Researcher: The target is a DUF6968 domain-containing protein from Hyphomicrobiales: MDQPFVSRTFVVGEQEVVCQFQRPVPRDHDYRCDCQIAFPSRKRAFHGFGIDEVQALLHAMQNAHADILVSDEYQNQGLMWLDMRELGLPLAGGLSTEDFLKSLRNSR

The starting nanobody, numbered sequentially along its chain, is: DVQLVESGGGLVQPGGSLRLSCAASGFAFILYDMGWFRQAPGKEREFIGAIGGGDQYTYYEVSEKGRFTISRDNSKNTLYLQMNSLRPEDTAVYYCAAGFFVIDDDNPDYWGQGTLVTVSS

Computed backbone of the complex, before any changes:
Amino acid sequence: MDQPFVSRTFVVGEQEVVCQFQRPVPRDHDYRCDCQIAFPSRKRAFHGFGIDEVQALLHAMQNAHADILVSDEYQNQGLMWLDMRELGLPLAGGLSTEDFLKSLRNSR
Amino acid sequence: DVQLVESGGGLVQPGGSLRLSCAASGFAFILYDMGWFRQAPGKEREFIGAIGGGDQYTYYEVSEKGRFTISRDNSKNTLYLQMNSLRPEDTAVYYCAAGFFVIDDDNPDYWGQGTLVTVSS
């Protein structure tokens, strides 16, 4: 992405993980927000849909947050934001990070 | 084990309606986007639409909006597809799918086995 709309940088060890969101764009009946996460050895790309720009961005942030929380960088390498394990992003259904991780472990 | 089991397929006349169900087990249903794909004979699998676990926002391939309605019942771990105004070109195997992320790019984590829908006189 050349020029993201908004972004956040996380730290894992001495490396960075950069999460970038594009400005939501209209589709025929809703909006799409693209997101890219640059992990140290790979890039992840995905998107969110919403009825308006705010909801599309919200869903993209929820998807990015979930993708980071399940990553090896978060689970095993100590990924943080501002020295915190709380990454400051939303989750679907308004779940806390703790509740999300608990639900994930119980499903596995 | 993760399982997605579709049901409700069958033979229906043009102009008719059909409701498909997908029973899900083995994963945290509410955390996943759930969706429907279909594959007509000799064609590539195509995305129909999906519904999120949280606010249950639905997103469709544009051409299918208006005739098909996707819903889910999180208390029963079940996904539904209501198909109205069916046409012969809707004849296909219909697949239930689940993904941790948006699944419109044919990238779901789990697939069902499919249920055949035939629209014919």
């Amino acid at each position: 992405m050349d020029q993201p709309f908004v972004s956040r940088t996380f730290v894992v060890g001495e490396q960075e993980v950069v999460c970038q969101f594009q400005r939501p764009v209209p589709r025929d009946h809703d909006y799409r927000c693209d997101c890219q996460i640059a992990f140290p050895s790979r890039k992840r790309a995905f998107h969110g849909f919403g009825i308006d720009e705010v909801q599309a961005l919200l869903h993209a942030m929820q998807n990015a947050h979930a993708d980071i929380l399940v990553s090896d960088e978060y689970q095993n390498q100590g990924l943080m934001w501002l020295d915190m394990r709380e990454l400051g992003l939303p989750l679907a259904g308004g779940l806390s990070t703790e509740d999300f991780l608990k639900s994930l472990r119980n499903s596995r | 084990d993760v399982q997605l089991v579709e049901s409700g397929g069958g033979l229906v006349q043009p102009g008719g309606s059909l409701r498909l169900s997908c029973a899900a087990s083995g994963f945290a249903f509410i955390l996943y986007d759930m969706g429907w794909f279909r594959q007509a004979p000799g064609k590539e699998r195509e995305f129909i639409g999906a519904i999120g676990g949280g606010d249950q926002y639905t997103y469709y391939e544009v051409s299918e909006k208006g005739r098909f309605t996707i819903s889910r019942d999180n208390s029963k771990n079940t996904l539904y597809l209501q198909m109205n105004s069916l046409r012969p070109e809707d004849t296909a195997v219909y697949y239930c799918a689940a993904g941790f992320f948006v699944i419109d790019d044919d990238n779901p984590d789990y697939w069902g086995q499919g249920t055949l829908v035939t629209v014919s006189s």

Modeller: All structures and binding effects here are computed predictions, not experimental findings.

Researcher: Binder F100, in CDR3, rests against the target's V70 and F100. Is F100V a good or bad idea for binding?

Modeller: Bad idea; predicted binding drops. The mutant has no reliable pose, but valine probably cannot reach that hydrophobic patch.

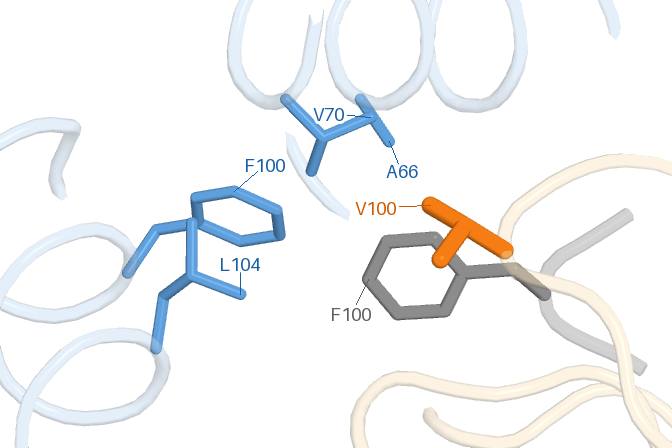
F100V near target A66, V70, F100 and L104, with the old side chain gray, the new one orange and target residues blue. Each close-up shows one of several predicted models, with close polar atoms joined by dashes; the text follows the consensus of the predictions, so the two can differ.

Researcher: In CDR3, V102 contacts target H47 and F49. Would V102Y disrupt binding?

Modeller: Yes, predicted binding weakens. No convincing placement emerges; tyrosine may be too bulky beside this target strand.

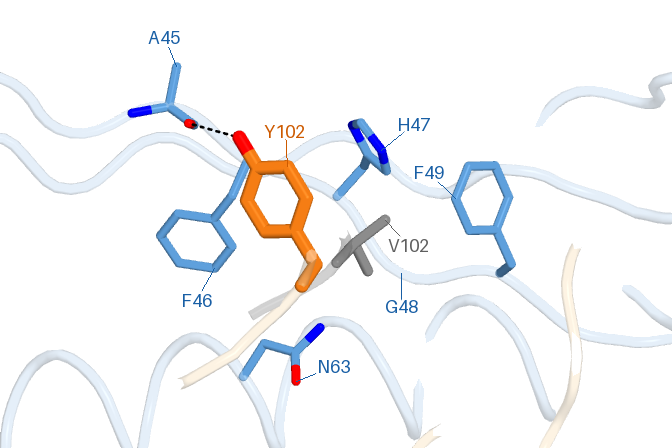
V102Y with target H47, G48 and F49.

Researcher: Suppose F101S replaces the CDR3 ring touching target N63, A66 and D67. What happens?

Modeller: Binding is expected to weaken. The pose is uncertain, though serine may offer too little nonpolar surface to that helix.

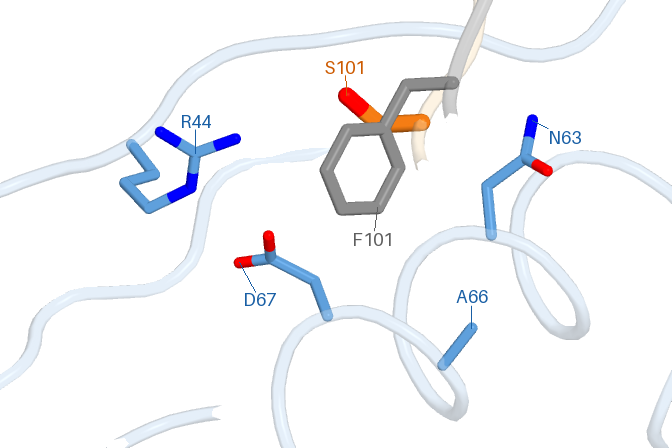
F101S with target R44, N63, A66 and D67.

Researcher: True or false: F101T, replacing the same ring, would boost affinity.

Modeller: False; predicted affinity stays about level, and the reference is unchanged. Threonine keeps only target N63. Binder A28 gains target S103, while binder K65 loses target H29. Threonine's extra methyl may supply packing that serine lacks.

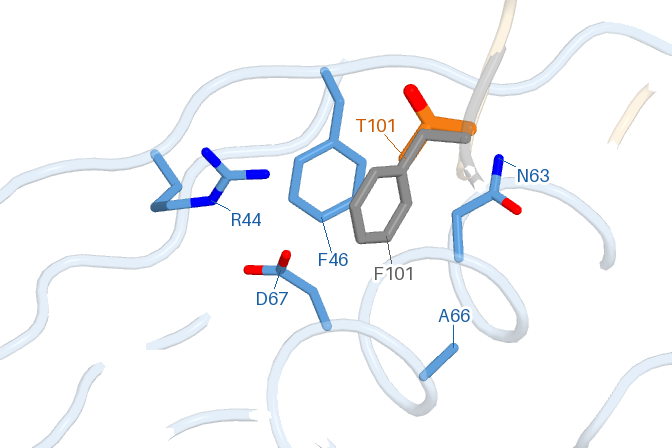
F101T with target N63, A66 and D67.

Researcher: CDR3's D105 only grazes target H47. Should I expect D105Q to leave binding intact, or change it?

Modeller: Change it, for the worse, in the prediction. With no dependable pose, contacts cannot explain this; the negative charge may matter.

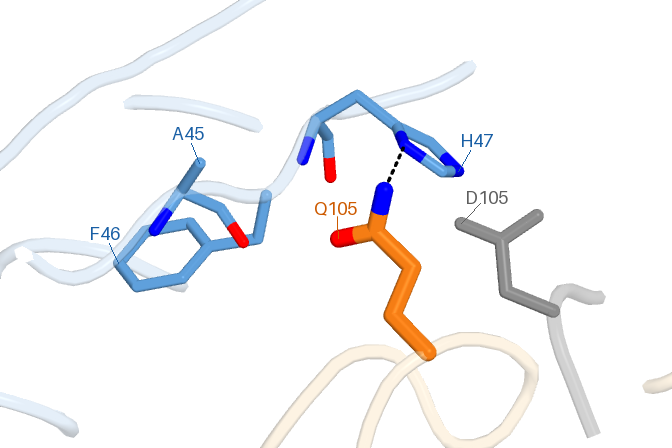
D105Q with target A45, F46 and H47.

Researcher: G52, in CDR2, makes no lasting target contact. G52Y: good idea or bad?

Modeller: Good idea; predicted affinity rises sharply, and this becomes the reference. Tyrosine hydrogen-bonds to the backbone of target F49 and lies against F49 and H59, probably filling an empty space. Binder Y57 gains target Q55, although contacts from binder V62, F101 and V102 to target D28, N63 and F49, respectively, disappear.

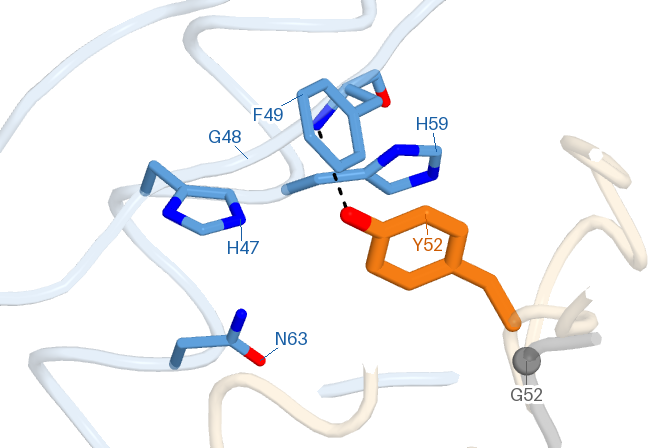
G52Y with target G48, F49 and H59.

Researcher: CDR2's D55 hydrogen-bonds to target Q55 and H59. Would D55F disrupt binding?

Modeller: Yes, predicted binding is severely disrupted. The mutant cannot be placed reliably. Phenylalanine cannot form those bonds and may crowd the helix.

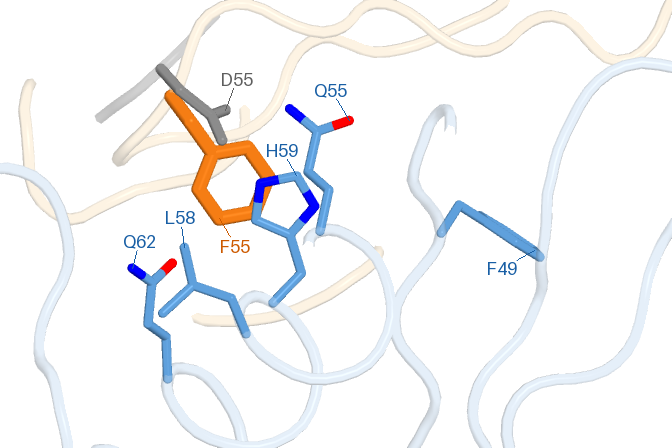
D55F laid onto the earlier design's pose, with target Q55, L58 and H59.

Researcher: CDR1's I30 brushes target A92 and L95. Suppose I30S is introduced. What happens?

Modeller: Binding is predicted to weaken. Serine holds no consistent contact, suggesting that even light hydrophobic contact with this target loop helps.

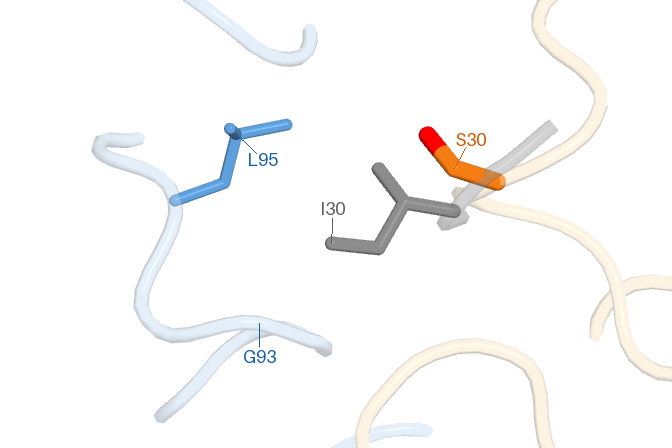
I30S with target G93 and L95.

Researcher: Binder Y52 bonds to target F49's backbone and touches H59. True or false: Y52F would boost affinity.

Modeller: False; computed affinity falls steeply, with no trustworthy pose. Only the hydroxyl is removed, which points to its backbone hydrogen bond as important.

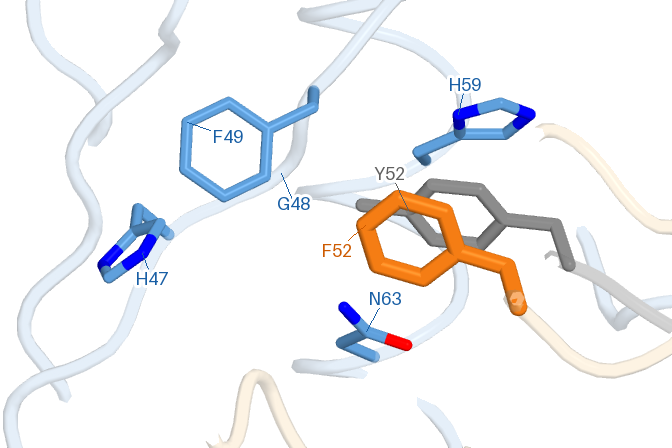
Y52F with target G48, F49 and H59.

Researcher: Back at binder D105, on the fringe of target H47, does D105K leave binding intact or change it?

Modeller: Predicted binding changes, much for the worse. Lysine still grazes H47, but the pose shifts. Binder Y57 and Y60 gain hydrogen bonds to target G50 and R27, while binder L31, D55 and F100 lose packing against target F100, H59 and V70, respectively. Reversing the charge costs more than neutralizing it, suggesting an electrostatic preference.

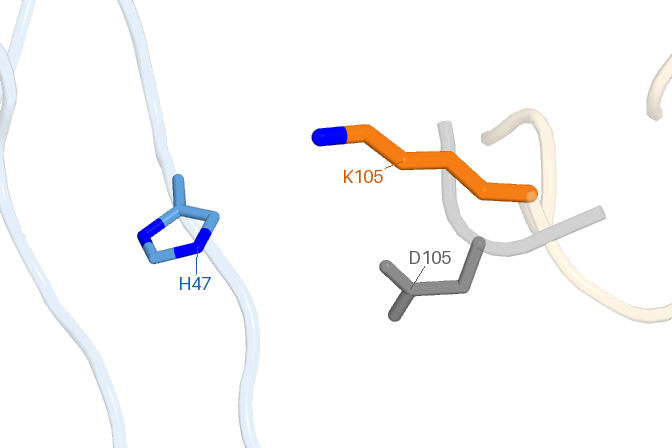
D105K with target H47, the old binder laid onto the new pose.

Researcher: Binder F101 now touches target F46 and D67. Is F101Y a good or bad idea?

Modeller: Bad idea; modelled binding drops. The tyrosine hydrogen-bonds to target R44 and D67, and its backbone to N63, while binder V102 loses target H47. These contacts don't readily explain the drop; burying polar groups may cost more than the bonds return.

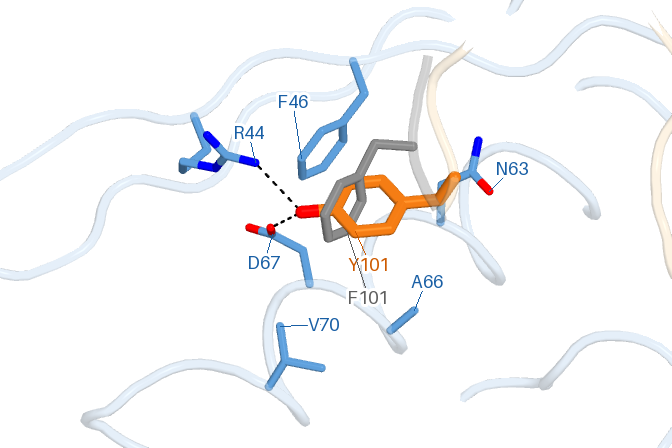
F101Y with target R44, F46, N63 and D67.

Researcher: CDR2's G53 has no stable partner on the target. Would G53P disrupt binding?

Modeller: No, it enhances predicted binding and joins the reference. Proline only skims target A92, so it may act by stiffening the loop. Binder D33 and the backbone of binder F100 gain hydrogen bonds to target N63, and binder L31 reaches target L104. Binder V102 and D104 let go of target H47.

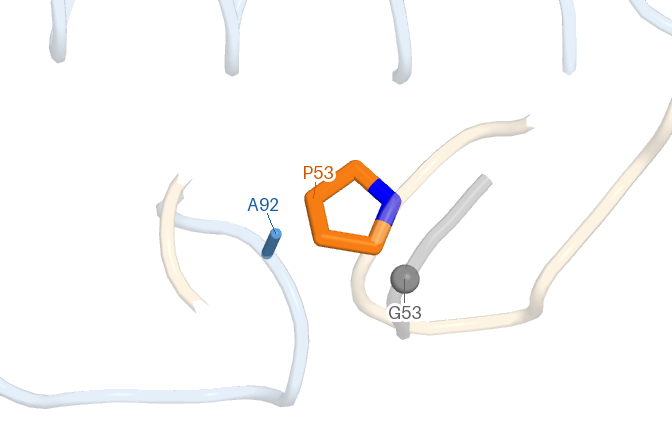
G53P with target A92.

Researcher: Suppose D33H replaces the CDR1 aspartate bonded to target N63. What happens?

Modeller: Binding is expected to weaken greatly. Histidine finds no steady partner, and binder F100 also loses its bond to N63. Binder V102 regains target H47 and F49, apparently too little to replace that polar network.

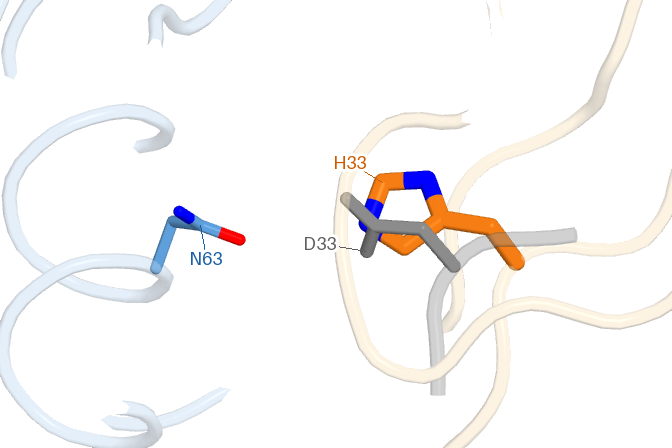
D33H with target N63.

Researcher: CDR3's I103 sits against target H47 and F49. True or false: I103Y would boost affinity.

Modeller: True, predicted affinity goes up, making this the reference. Tyrosine keeps both partners, though binder F100 loses packing against target N63 and D67. An aromatic side chain may fit the strand's two rings better.

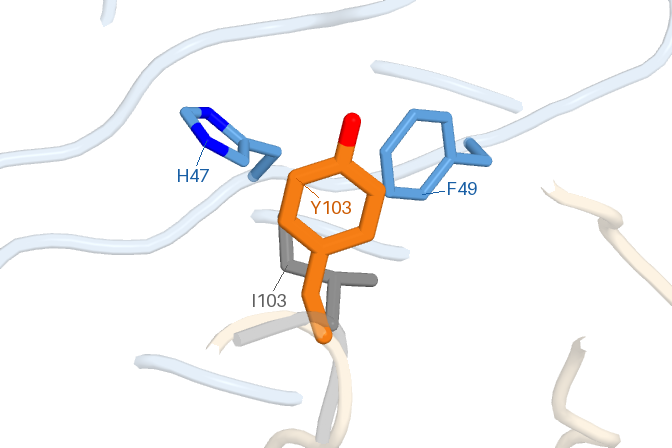
I103Y with target H47 and F49.

Researcher: Binder Y52 still engages target H59 and the F49 backbone. Should I expect Y52N to leave binding intact, or change it?

Modeller: Change it, for the worse, as modelled. Asparagine only brushes target H59, Q62 and A92, and both hydrogen bonds to target N63 vanish. Though polar, it seems too short to reach the strand.

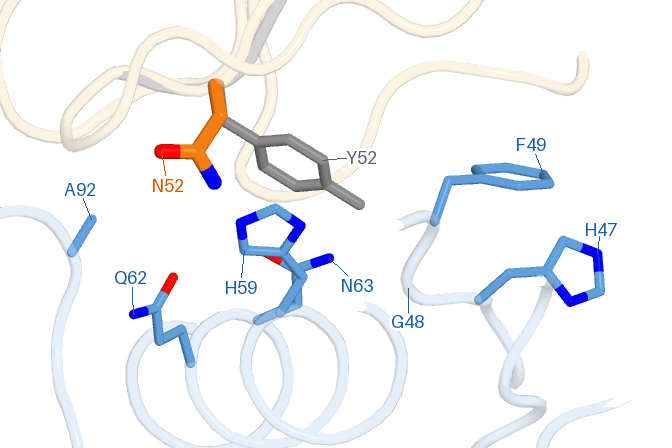
Y52N with target F49, H59, Q62 and A92.

Researcher: CDR2's Y57 hydrogen-bonds to target D30 and contacts F49, G50, I51, Q55 and H59. Y57L: good idea or bad?

Modeller: Bad idea; predicted binding drops sharply. Leucine keeps target G50, Q55 and H59 but loses the rest, probably for want of the ring's reach and hydroxyl.

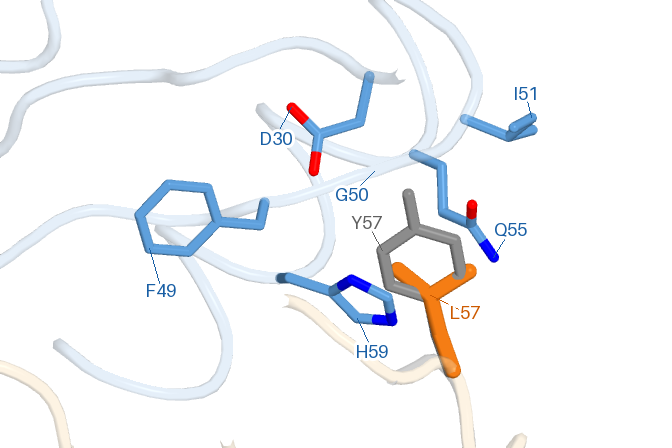
Y57L with target D30, F49, I51 and H59.

Researcher: CDR1's L31 nestles against target F100, S103 and L104. Would L31H disrupt binding?

Modeller: Yes, computed binding weakens. Histidine keeps target F100 and adds a hydrogen bond to S103, but loses L104. This largely hydrophobic helix face seems to prefer leucine.

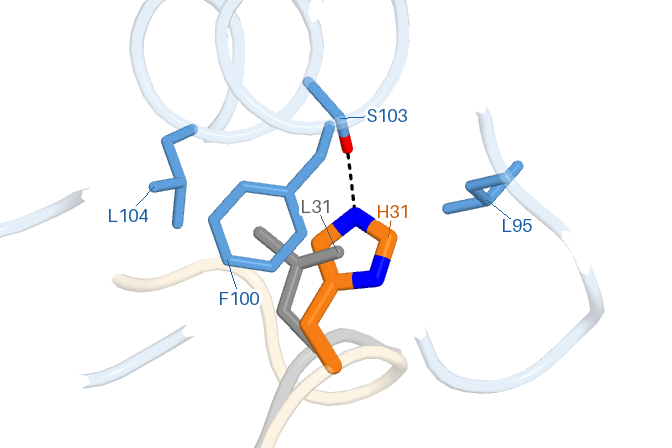
L31H with target F100, S103 and L104.

Researcher: Suppose Y57Q replaces the binder tyrosine spanning target D30, F49 and H59. What happens?

Modeller: Binding is predicted to weaken. Glutamine retains only target Q55 and H59. As with leucine, binder Y60's backbone gains a bond to target R27, which apparently cannot make up for the missing tyrosine.

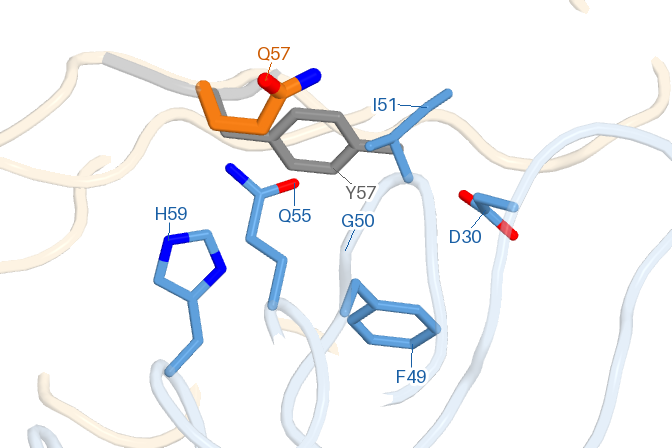
Y57Q with target D30, F49, Q55 and H59.

Researcher: Which design ranks highest overall?

Modeller: The one carrying the substitutions G52Y, G53P and I103Y. It has a confidently modelled interface and far better predicted binding than the start: DVQLVESGGGLVQPGGSLRLSCAASGFAFILYDMGWFRQAPGKEREFIGAIYPGDQYTYYEVSEKGRFTISRDNSKNTLYLQMNSLRPEDTAVYYCAAGFFVYDDDNPDYWGQGTLVTVSS

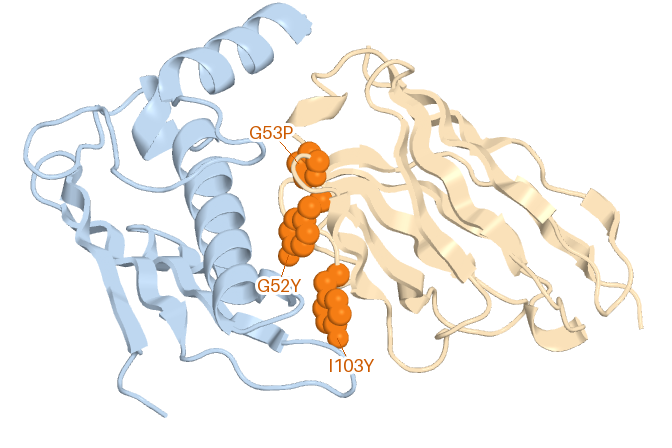
The final complex, with the target pale blue, the binder pale orange and side chains differing from the start as orange spheres.

Researcher: What does this target want from a binder?

Modeller: The predictions favor tyrosines around the target's H47–G50 strand and neighboring H59: binder Y52 with its hydroxyl on the strand's backbone, Y57 reaching target D30, and Y103 against target H47 and F49. Proline at binder position 53 appears to support this arrangement.

They also favor aspartates at binder 33 and 55, bonding to the target's Q55–N63 helix, and hydrophobic side chains at binder 31 and 100, leucine and phenylalanine, against target F100 and its neighbors. Binder 101 accepts phenylalanine or threonine, but serine and tyrosine fare worse.

They disfavor shrinking binder 52, 57 or 100, putting tyrosine at 102, making 30 or 31 polar, and removing or especially reversing the charge at 105. Extra hydrogen bonds alone do not ensure better predicted binding, as F101Y and L31H show.